# Antibody variants against a phosphopantetheine-binding protein

A leucine set among aspartates and glutamates marks the binding site on the phosphopantetheine-binding protein of Fibrisoma montanum. The binder, an antibody Fv, covers this leucine and the surrounding helices and loops. All structures and effects on binding described here come from computation, not experiment.

Target: MVHRLASIFEDMGIPASKLTDDADLTSQLELDELDLVNLQLQIELVFSLYLTNQQWSTIRTVGQLRQTLTHRTRKGMKIKAL

Starting design: VH: QVQLQESGPGLVKPSETLSLTCTVSGGSISNGYLSWGWIRQPPGKGLEWIGSILHTGITVYNPSLKSRVTISVDTSKNQFSLKMNSMTAADTAVYYCARVNRLRVISGGGQYSSALDYWGQGTLVTVSS VL: QSALTQPPSVSGAPGQRVAISCTGSSAKVINGRSVHWYQQLPRTAPKLLIYGTSSRPSGVPDRFSGSQSGTSASLVITGLQPEDEADYFCQSYDSSPNPPVFGTGTKVTVL

The two are predicted to dock like this:
């Protein structure tokens, strides 16, 4: 999980050293609207899950993102064979 | 050296659709690190962002223009394009294409920030009956 | 709606210092986000001048500097030169959604 998420951010030009739990996606990582749309898409593809726009809008930090992914993958929610 | 060049008609009739193309040379449009934007400037006025696109086709638009704007990309031609419907005299402007690049901030502890680092020369589009 | 406010014009004699302010219309614009600056010489396209609040691209002289505090940013030109006569635009991002937002522009006149 940690490596797959870090790889998504690396592909967007964000080094793993910036991915602290309290890092805000917009104010600290400086992702713009296009970056956020792309990030959501890459997460849904890589982790084989669906996030509603409402669910996505509650995620502001890298830590919140990690927590969401850990919760969703641990519960076995609709994760297809990779 | 990366260069961007707008092309398209300089005159558009009211209610018709503007169609512009930006050709990128000296670099590839297919780069996940970059995005590509359209900006306009009415004569003597400020800059307005219209929208941006990734080489994968993912787009975002200025909410005030979203209902009548479509941006597309053709990676085989190294181009991206703007269509804007229902043109009015208020849409008369110089239209620019530009590259959005994540640039390393010198004094930011290794941070990156997205800026419009290369611009086309601009093309004047006049909306006139 | 969301806009970055700049003074319409500033002026100075050659060699002097001028400063251009860029202020968000709410605490959510600029606050915590970098500010970029573009120089637009007469009848030309804008050119990136300062990015990430204070970083200069290659080829931009060190007499151009930028800073940021709260919802406000500043571009300072020291040793003002005749070729600095141009329009200057700041740019940052709205807080939600995060679109790019340009400043109203400042015309710098060299006396």
């Amino acid at each position: 999980m940690v490596h797959r998420l870090a790889s998504i951010f690396e592909d967007m030009g964000i080094p793993a050293s910036k991915l602290t739990d309290d890092a805000d996606l917009t104010s600290q990582l400086e992702l713009d609207e296009l970056d956020l749309v792309n990030l959501q898409l890459q997460i849904e593809l890589v982790f084989s899950l669906y996030l509603t726009n409402q669910q996505w809008s509650t995620i502001r930090t890298v830590g919140q993102l990690r927590q969401t992914l850990t919760h969703r993958t641990r519960k076995g929610m609709k994760i297809k064979a990779l | 050296q990366v260069q961007l060049q707008e092309s398209g008609p300089g005159l558009v009739k009211p209610s018709e659709t503007l169609s512009l193309t930006c050709t990128v040379s000296g670099g590839s449009i297919s780069n996940g690190y970059l995005s590509w934007g359209w900006i306009r400037q009415p004569p003597g006025k400020g800059l307005e962002w219209i929208g941006s696109i990734l080489h994968t086709g993912i787009t975002v638009y200025n909410p005030s223009l979203k209902s009548r704007v479509t941006i597309s990309v053709d990676t085989s031609k190294n181009q991206f394009s703007l269509k804007m419907n229902s043109m009015t005299a208020a849409d008369t402007a110089v239209y620019y294409c530009a590259r959005v690049n994540r640039l390393r901030v010198i004094s930011g502890g290794g941070q990156y920030s997205s800026a419009l680092d290369y611009w086309g020369q601009g093309t004047l589009v006049t909306v006139s009956s | 709606q969301s806009a970055l406010t700049q003074p319409p014009s500033v002026s100075g004699a050659p060699g002097q210092r001028v400063a251009i302010s860029c202020t968000g219309s709410s605490a959510k614009v600029i606050n915590g986000r970098s500010v970029h600056w573009y120089q637009q010489l007469p009848r030309t396209a804008p050119k990136l001048l300062i990015y990430g609040t204070s970083s200069r691209p290659s080829g931009v002289p060190d007499r151009f500097s930028g800073s940021q505090s709260g919802t406000s940013a500043s571009l300072v030109i020291t040793g003002l030169q005749p070729e600095d006569e141009a329009d200057y635009f700041c740019q940052s991002y709205d807080s939600s959604p995060n679109p790019p937002v340009f400043g109203t522009g400042t015309k710098v006149t060299v006396l």

Numbering is sequential along each chain. Each mutant is compared with the parent sequence, meaning the best design up to that point.

## The acidic loop and the rim at target G13

The first mutant changes Y to R at position 93 of the light chain, where the tyrosine lies against target D32. Predicted affinity decreases, and the tyrosine stays. The mutant cannot be placed reliably on the target, which suggests that a complementary charge is no substitute for the ring.

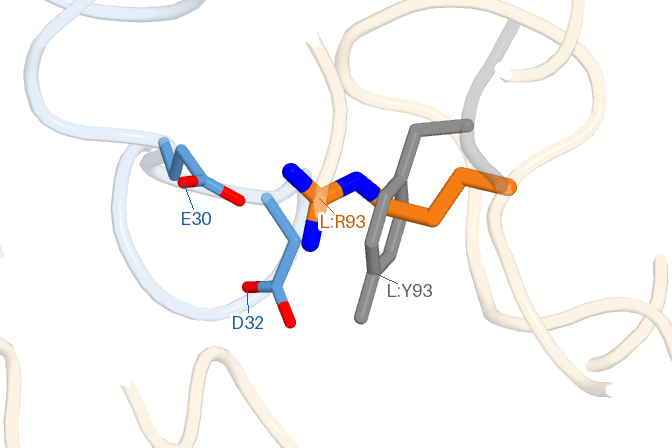
Y to R at light position 93 is shown near target E30 and D32, with the old side chain gray, the new one orange and target residues blue. The close-ups each come from a single predicted structure, whose polar contacts are dashed; a bond that most other predictions lack is treated as absent in the text.

In CDR-H1, Y to K at heavy position 33 replaces a ring that rests on target G13. This mutant comes out far ahead in the prediction and becomes the parent sequence. The lysine still meets G13, heavy G110 gains a backbone hydrogen bond to target K18, and light N98 loses its packing against target E33. A flexible, positive side chain may suit this acidic target better than a bulky ring.

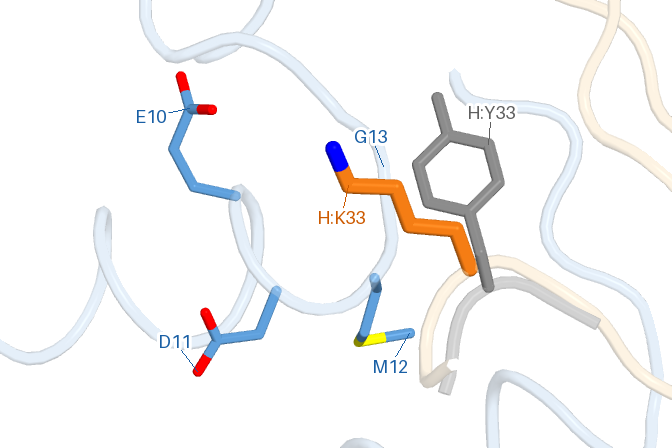
K replaces Y at heavy position 33, beside target E10, D11, M12 and G13.

## Around the third loops of both chains

The next mutant combines I to K at heavy position 53 with G to W at heavy position 110. The isoleucine grazes target L34, and the glycine backbone hydrogen-bonds to target K18. Predicted affinity decreases, so neither is kept. The antibody adopts a different pose, in which the lysine has no stable contact and the tryptophan lies against target T26, D32, E33 and L36. The large ring may drive the shift, but the two effects cannot be separated.

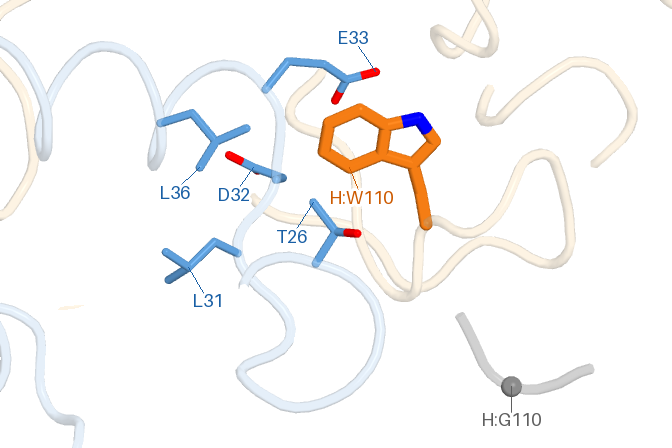
G to W at heavy position 110 is shown near target T26, D32, E33 and L36, with the old binder laid onto the new pose.

Another pair changes G to S at heavy position 32 and S to W at heavy position 113. The glycine sits at the edge of target D11 and M12, while the original serine hydrogen-bonds to target E30. The pair comes out far behind in the prediction and is dropped. Heavy S32 contacts D11 and bonds to its backbone, and heavy W113 touches E30 without a hydrogen bond. Heavy R102 and R104 gain salt bridges to target D32 and D35, respectively, but R102 loses its hold on target M12 and I14, and heavy G110 its bond to target K18. The added charge pairs apparently fail to compensate.

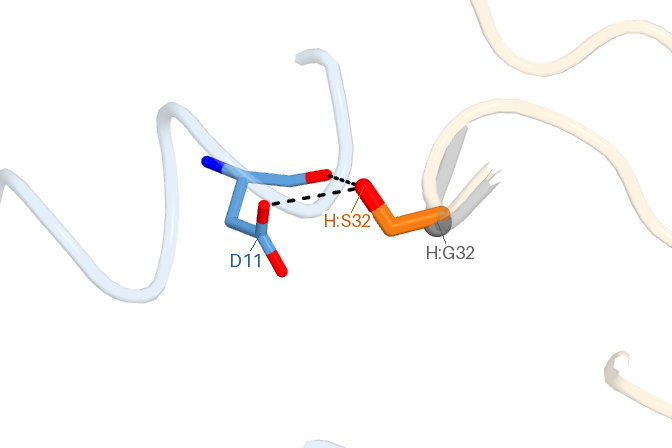
S replaces G at heavy position 32, next to target D11.

N to I at light position 98 alters a residue that nestles against target T26 and D32 and shares a backbone-to-backbone hydrogen bond with target E33. Predicted affinity decreases sharply, and the asparagine is retained. No dependable pose emerges. A branched, nonpolar side chain probably fits poorly where the backbone approaches an acidic surface so closely.

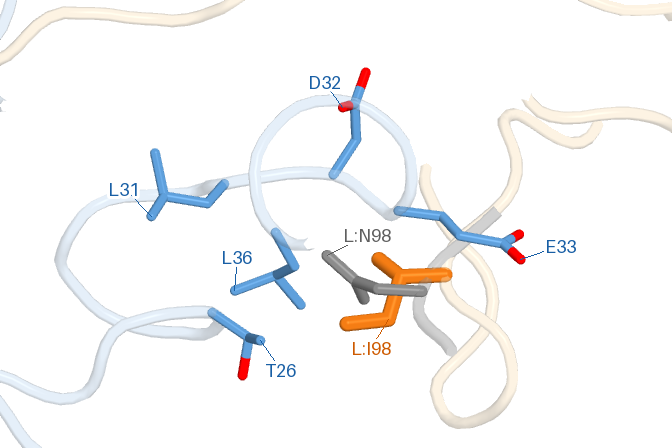
N to I at light position 98 is shown among target T26, D32, E33 and L36.

R to F at heavy position 102 removes an arginine that forms a salt bridge with target D35, hydrogen-bonds to the backbone of target M12 and leans on target I14. The mutant falls far behind in the prediction, leaving the parent sequence unchanged. Its position on the target is uncertain. Phenylalanine offers neither a charge nor a side-chain hydrogen bond donor, a likely reason for the loss.

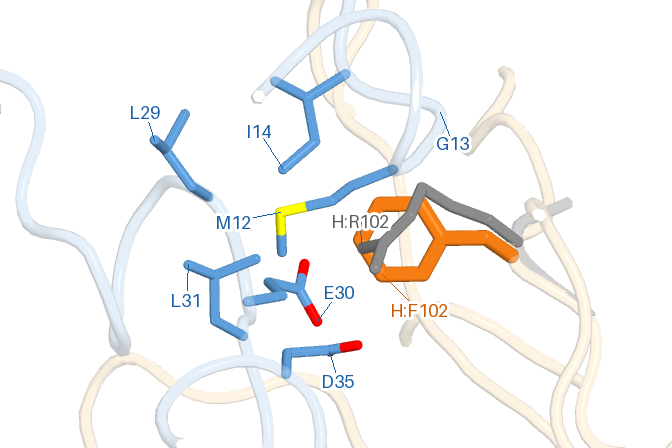
R to F at heavy position 102 is laid onto the earlier pose, near target M12, I14 and D35.

In CDR-L3, P to T at light position 97 replaces a proline in contact with target E33. Predicted affinity increases, and the substitution joins the parent sequence. The threonine keeps that contact, while light N98 now also reaches target L36. Releasing the constraint of the proline ring may let the loop settle more closely.

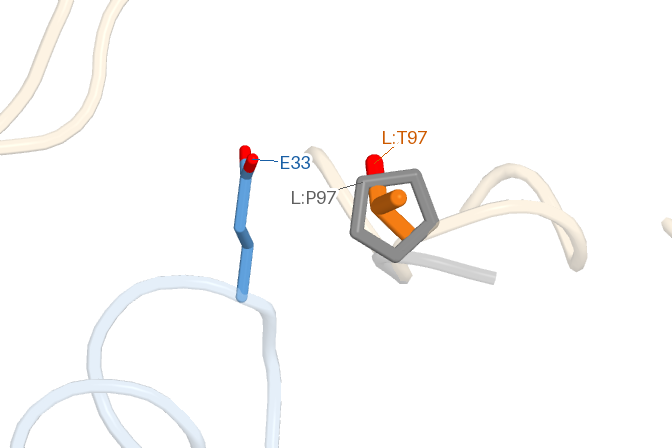
T replaces P at light position 97, beside target E33.

## The rims and the patch at target L34

G to E at light position 32 adds a side chain where the glycine only brushes target S27. A large decrease in predicted affinity follows, and the glycine stays. The glutamate remains in marginal contact with S27, and light R33 gains packing against target E30. These contacts do not explain the loss, though repulsion from the acidic site is plausible.

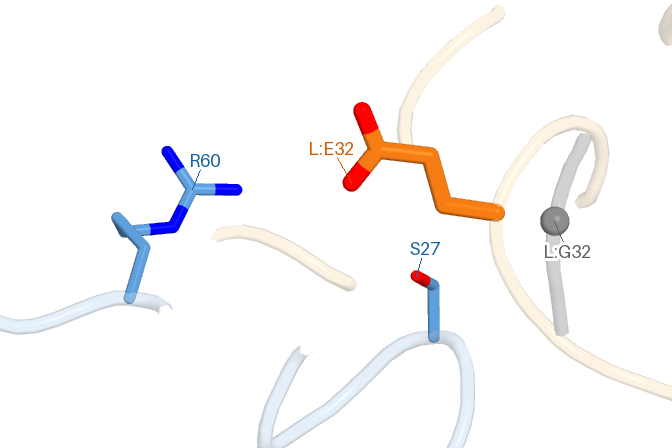
G to E at light position 32 is shown with target S27 and R60.

In CDR-H2, L to I at heavy position 54 reshapes a side chain that fits against target L34 and N38. The mutant comes out behind in the prediction and is set aside. Isoleucine touches the same residues, so the difference may lie in how well its earlier branch point fits.

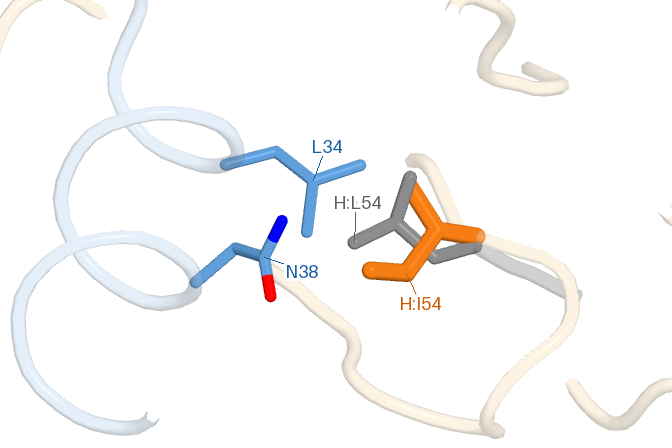
I replaces L at heavy position 54, facing target L34 and N38.

A mutant spanning both chains changes K to S at heavy position 33 and G to H at light position 32. The lysine rests on target G13, and the glycine skims target S27. Predicted affinity increases, and both substitutions enter the parent sequence. The serine has only faint contact with target D11, M12 and G13, as does the histidine with S27. Light R33 gains packing against target E30, but it did so with glutamate at light position 32 too. The contacts leave the gain unexplained, and neither substitution can be credited alone.

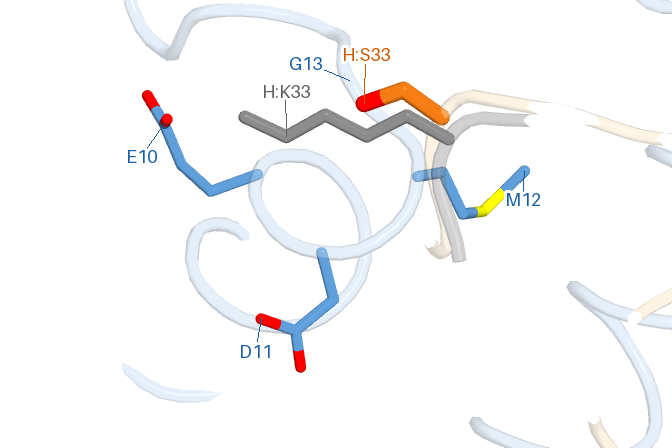
K to S at heavy position 33 is shown beside target E10, D11, M12 and G13.

G to S at heavy position 32 now appears by itself, replacing the glycine that grazes target D11 and M12. It comes out behind in the prediction and is not carried forward. The serine makes fuller contact with D11, so the cost may lie in crowding or in losing the backbone freedom of glycine.

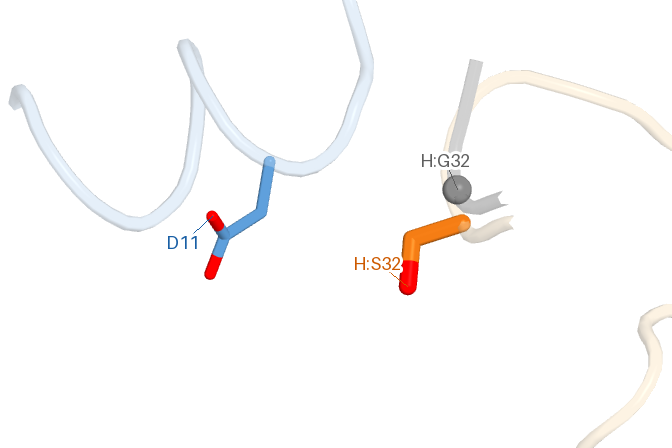
G to S at heavy position 32 is drawn with target D11.

## Around target E30 and the stretch from M12 to P15

In CDR-H3, Y to H at heavy position 112 accompanies S to R at heavy position 113. The tyrosine lies against target P15, and the serine hydrogen-bonds to target E30. Predicted affinity decreases steeply, and the parent sequence stands. The model gives no trustworthy arrangement for this complex. Arginine, like tryptophan earlier, may be too large for position 113, although the smaller ring at 112 could also be responsible.

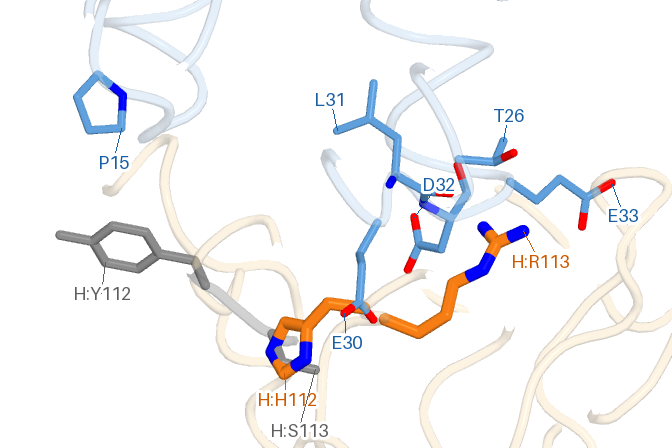
Y to H at heavy position 112 and S to R at 113 are laid onto the earlier pose, near target P15 and E30.

R to H at light position 33 shortens a side chain that contacts target T26 and E30 and hydrogen-bonds to the backbone of target L31. The prediction puts this mutant far behind, so the arginine remains. Histidine keeps only the T26 contact, while heavy V60 gains one with target V37. The reach and positive charge of arginine probably both matter here.

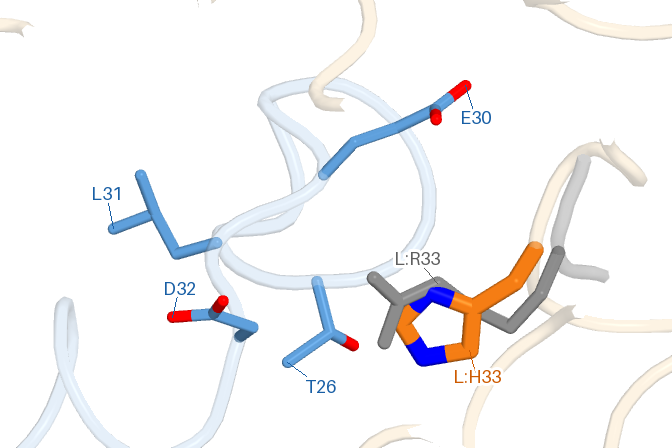
H replaces R at light position 33, near target T26, E30, L31 and D32.

S to N at heavy position 33 enlarges a residue in slight contact with target D11, M12 and G13. Predicted affinity decreases greatly, and the serine is kept. The asparagine hydrogen-bonds to the G13 backbone. Elsewhere, heavy Q111 bonds to the backbone of target Q28 and the light S34 backbone to target E30, while light T97 loses a hydrogen bond to target E33. These changes do not readily explain so large a drop, but they show that added hydrogen bonds need not improve a prediction.

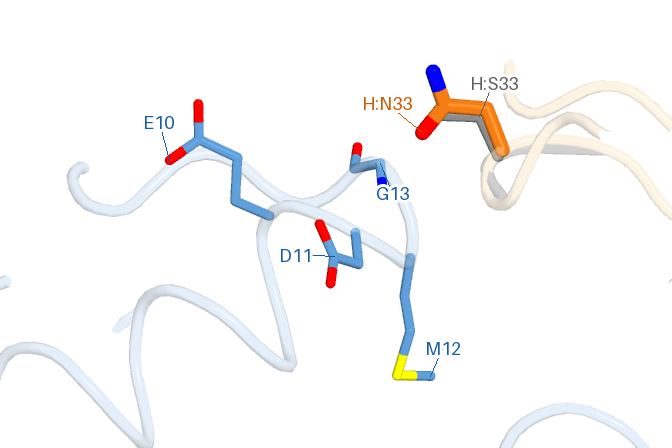
S to N at heavy position 33 is shown with target E10, D11, M12 and G13.

R to F at heavy position 102 recurs in the current parent sequence, where the arginine still engages target M12, I14 and D35. The mutant again comes out far behind in the prediction and is discarded. It has no well-defined pose, suggesting that the intervening substitutions have not relieved the dependence on this arginine.

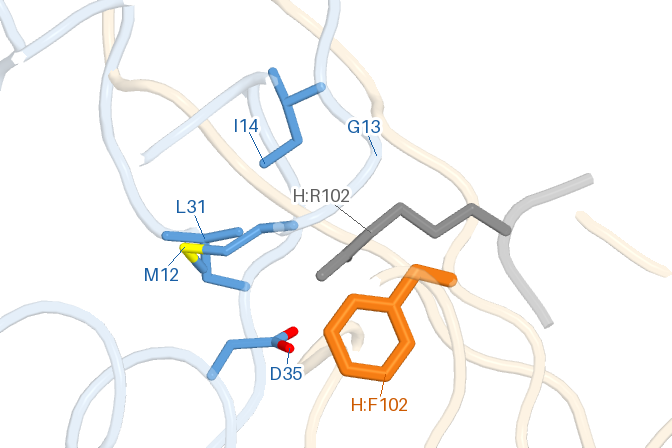
F replaces R at heavy position 102, overlaid on the earlier pose with target M12, I14 and D35.

## The interface as a whole

The best design overall carries Y to S at heavy position 33, G to H at light position 32 and P to T at light position 97. It comes out far ahead of the start in the prediction, with a confidently modelled interface.

Final design: VH: QVQLQESGPGLVKPSETLSLTCTVSGGSISNGSLSWGWIRQPPGKGLEWIGSILHTGITVYNPSLKSRVTISVDTSKNQFSLKMNSMTAADTAVYYCARVNRLRVISGGGQYSSALDYWGQGTLVTVSS VL: QSALTQPPSVSGAPGQRVAISCTGSSAKVINHRSVHWYQQLPRTAPKLLIYGTSSRPSGVPDRFSGSQSGTSASLVITGLQPEDEADYFCQSYDSSTNPPVFGTGTKVTVL

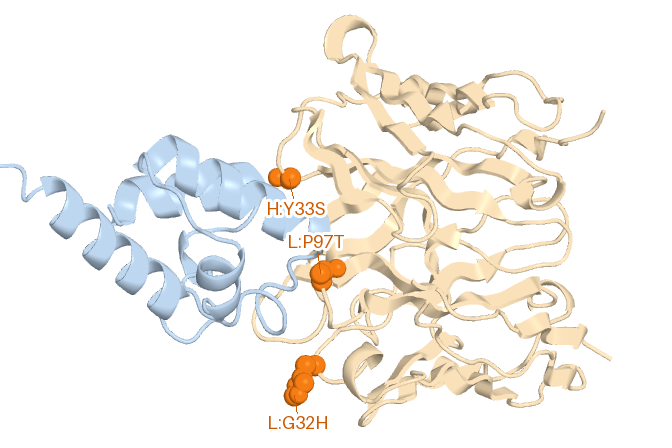
The final complex shows the target in pale blue and the binder in pale orange, with side chains that differ from the start as orange spheres.

The predictions favor a binder that meets the acidic stretch with arginines and compact polar residues. Heavy R102 pairs with target D35, and light R33 reaches target E30 and the L31 backbone. Serines at heavy 113 and light 34 hydrogen-bond to E30, while light T97 and N98 hold target E33. Rings at light 93 and heavy 112 cover target D32 and P15, respectively. Aliphatic heavy L54, I58 and V60 surround target L34, and the backbones of heavy G109 and G110 bond to target K18. Of these, heavy 58, 60 and 109 and light 34 are supported by modelled contacts alone.

At the rims, the predictions favor glycine at heavy 32 and either lysine at heavy 33 or, better, serine there together with histidine at light 32. They disfavor asparagine at heavy 33, glutamate at light 32, isoleucine at heavy 54 or light 98, and the tested replacements of heavy R102, light R33 and light Y93. Bulky residues at heavy 110 and 113 also look unfavorable, though that evidence comes only from paired substitutions.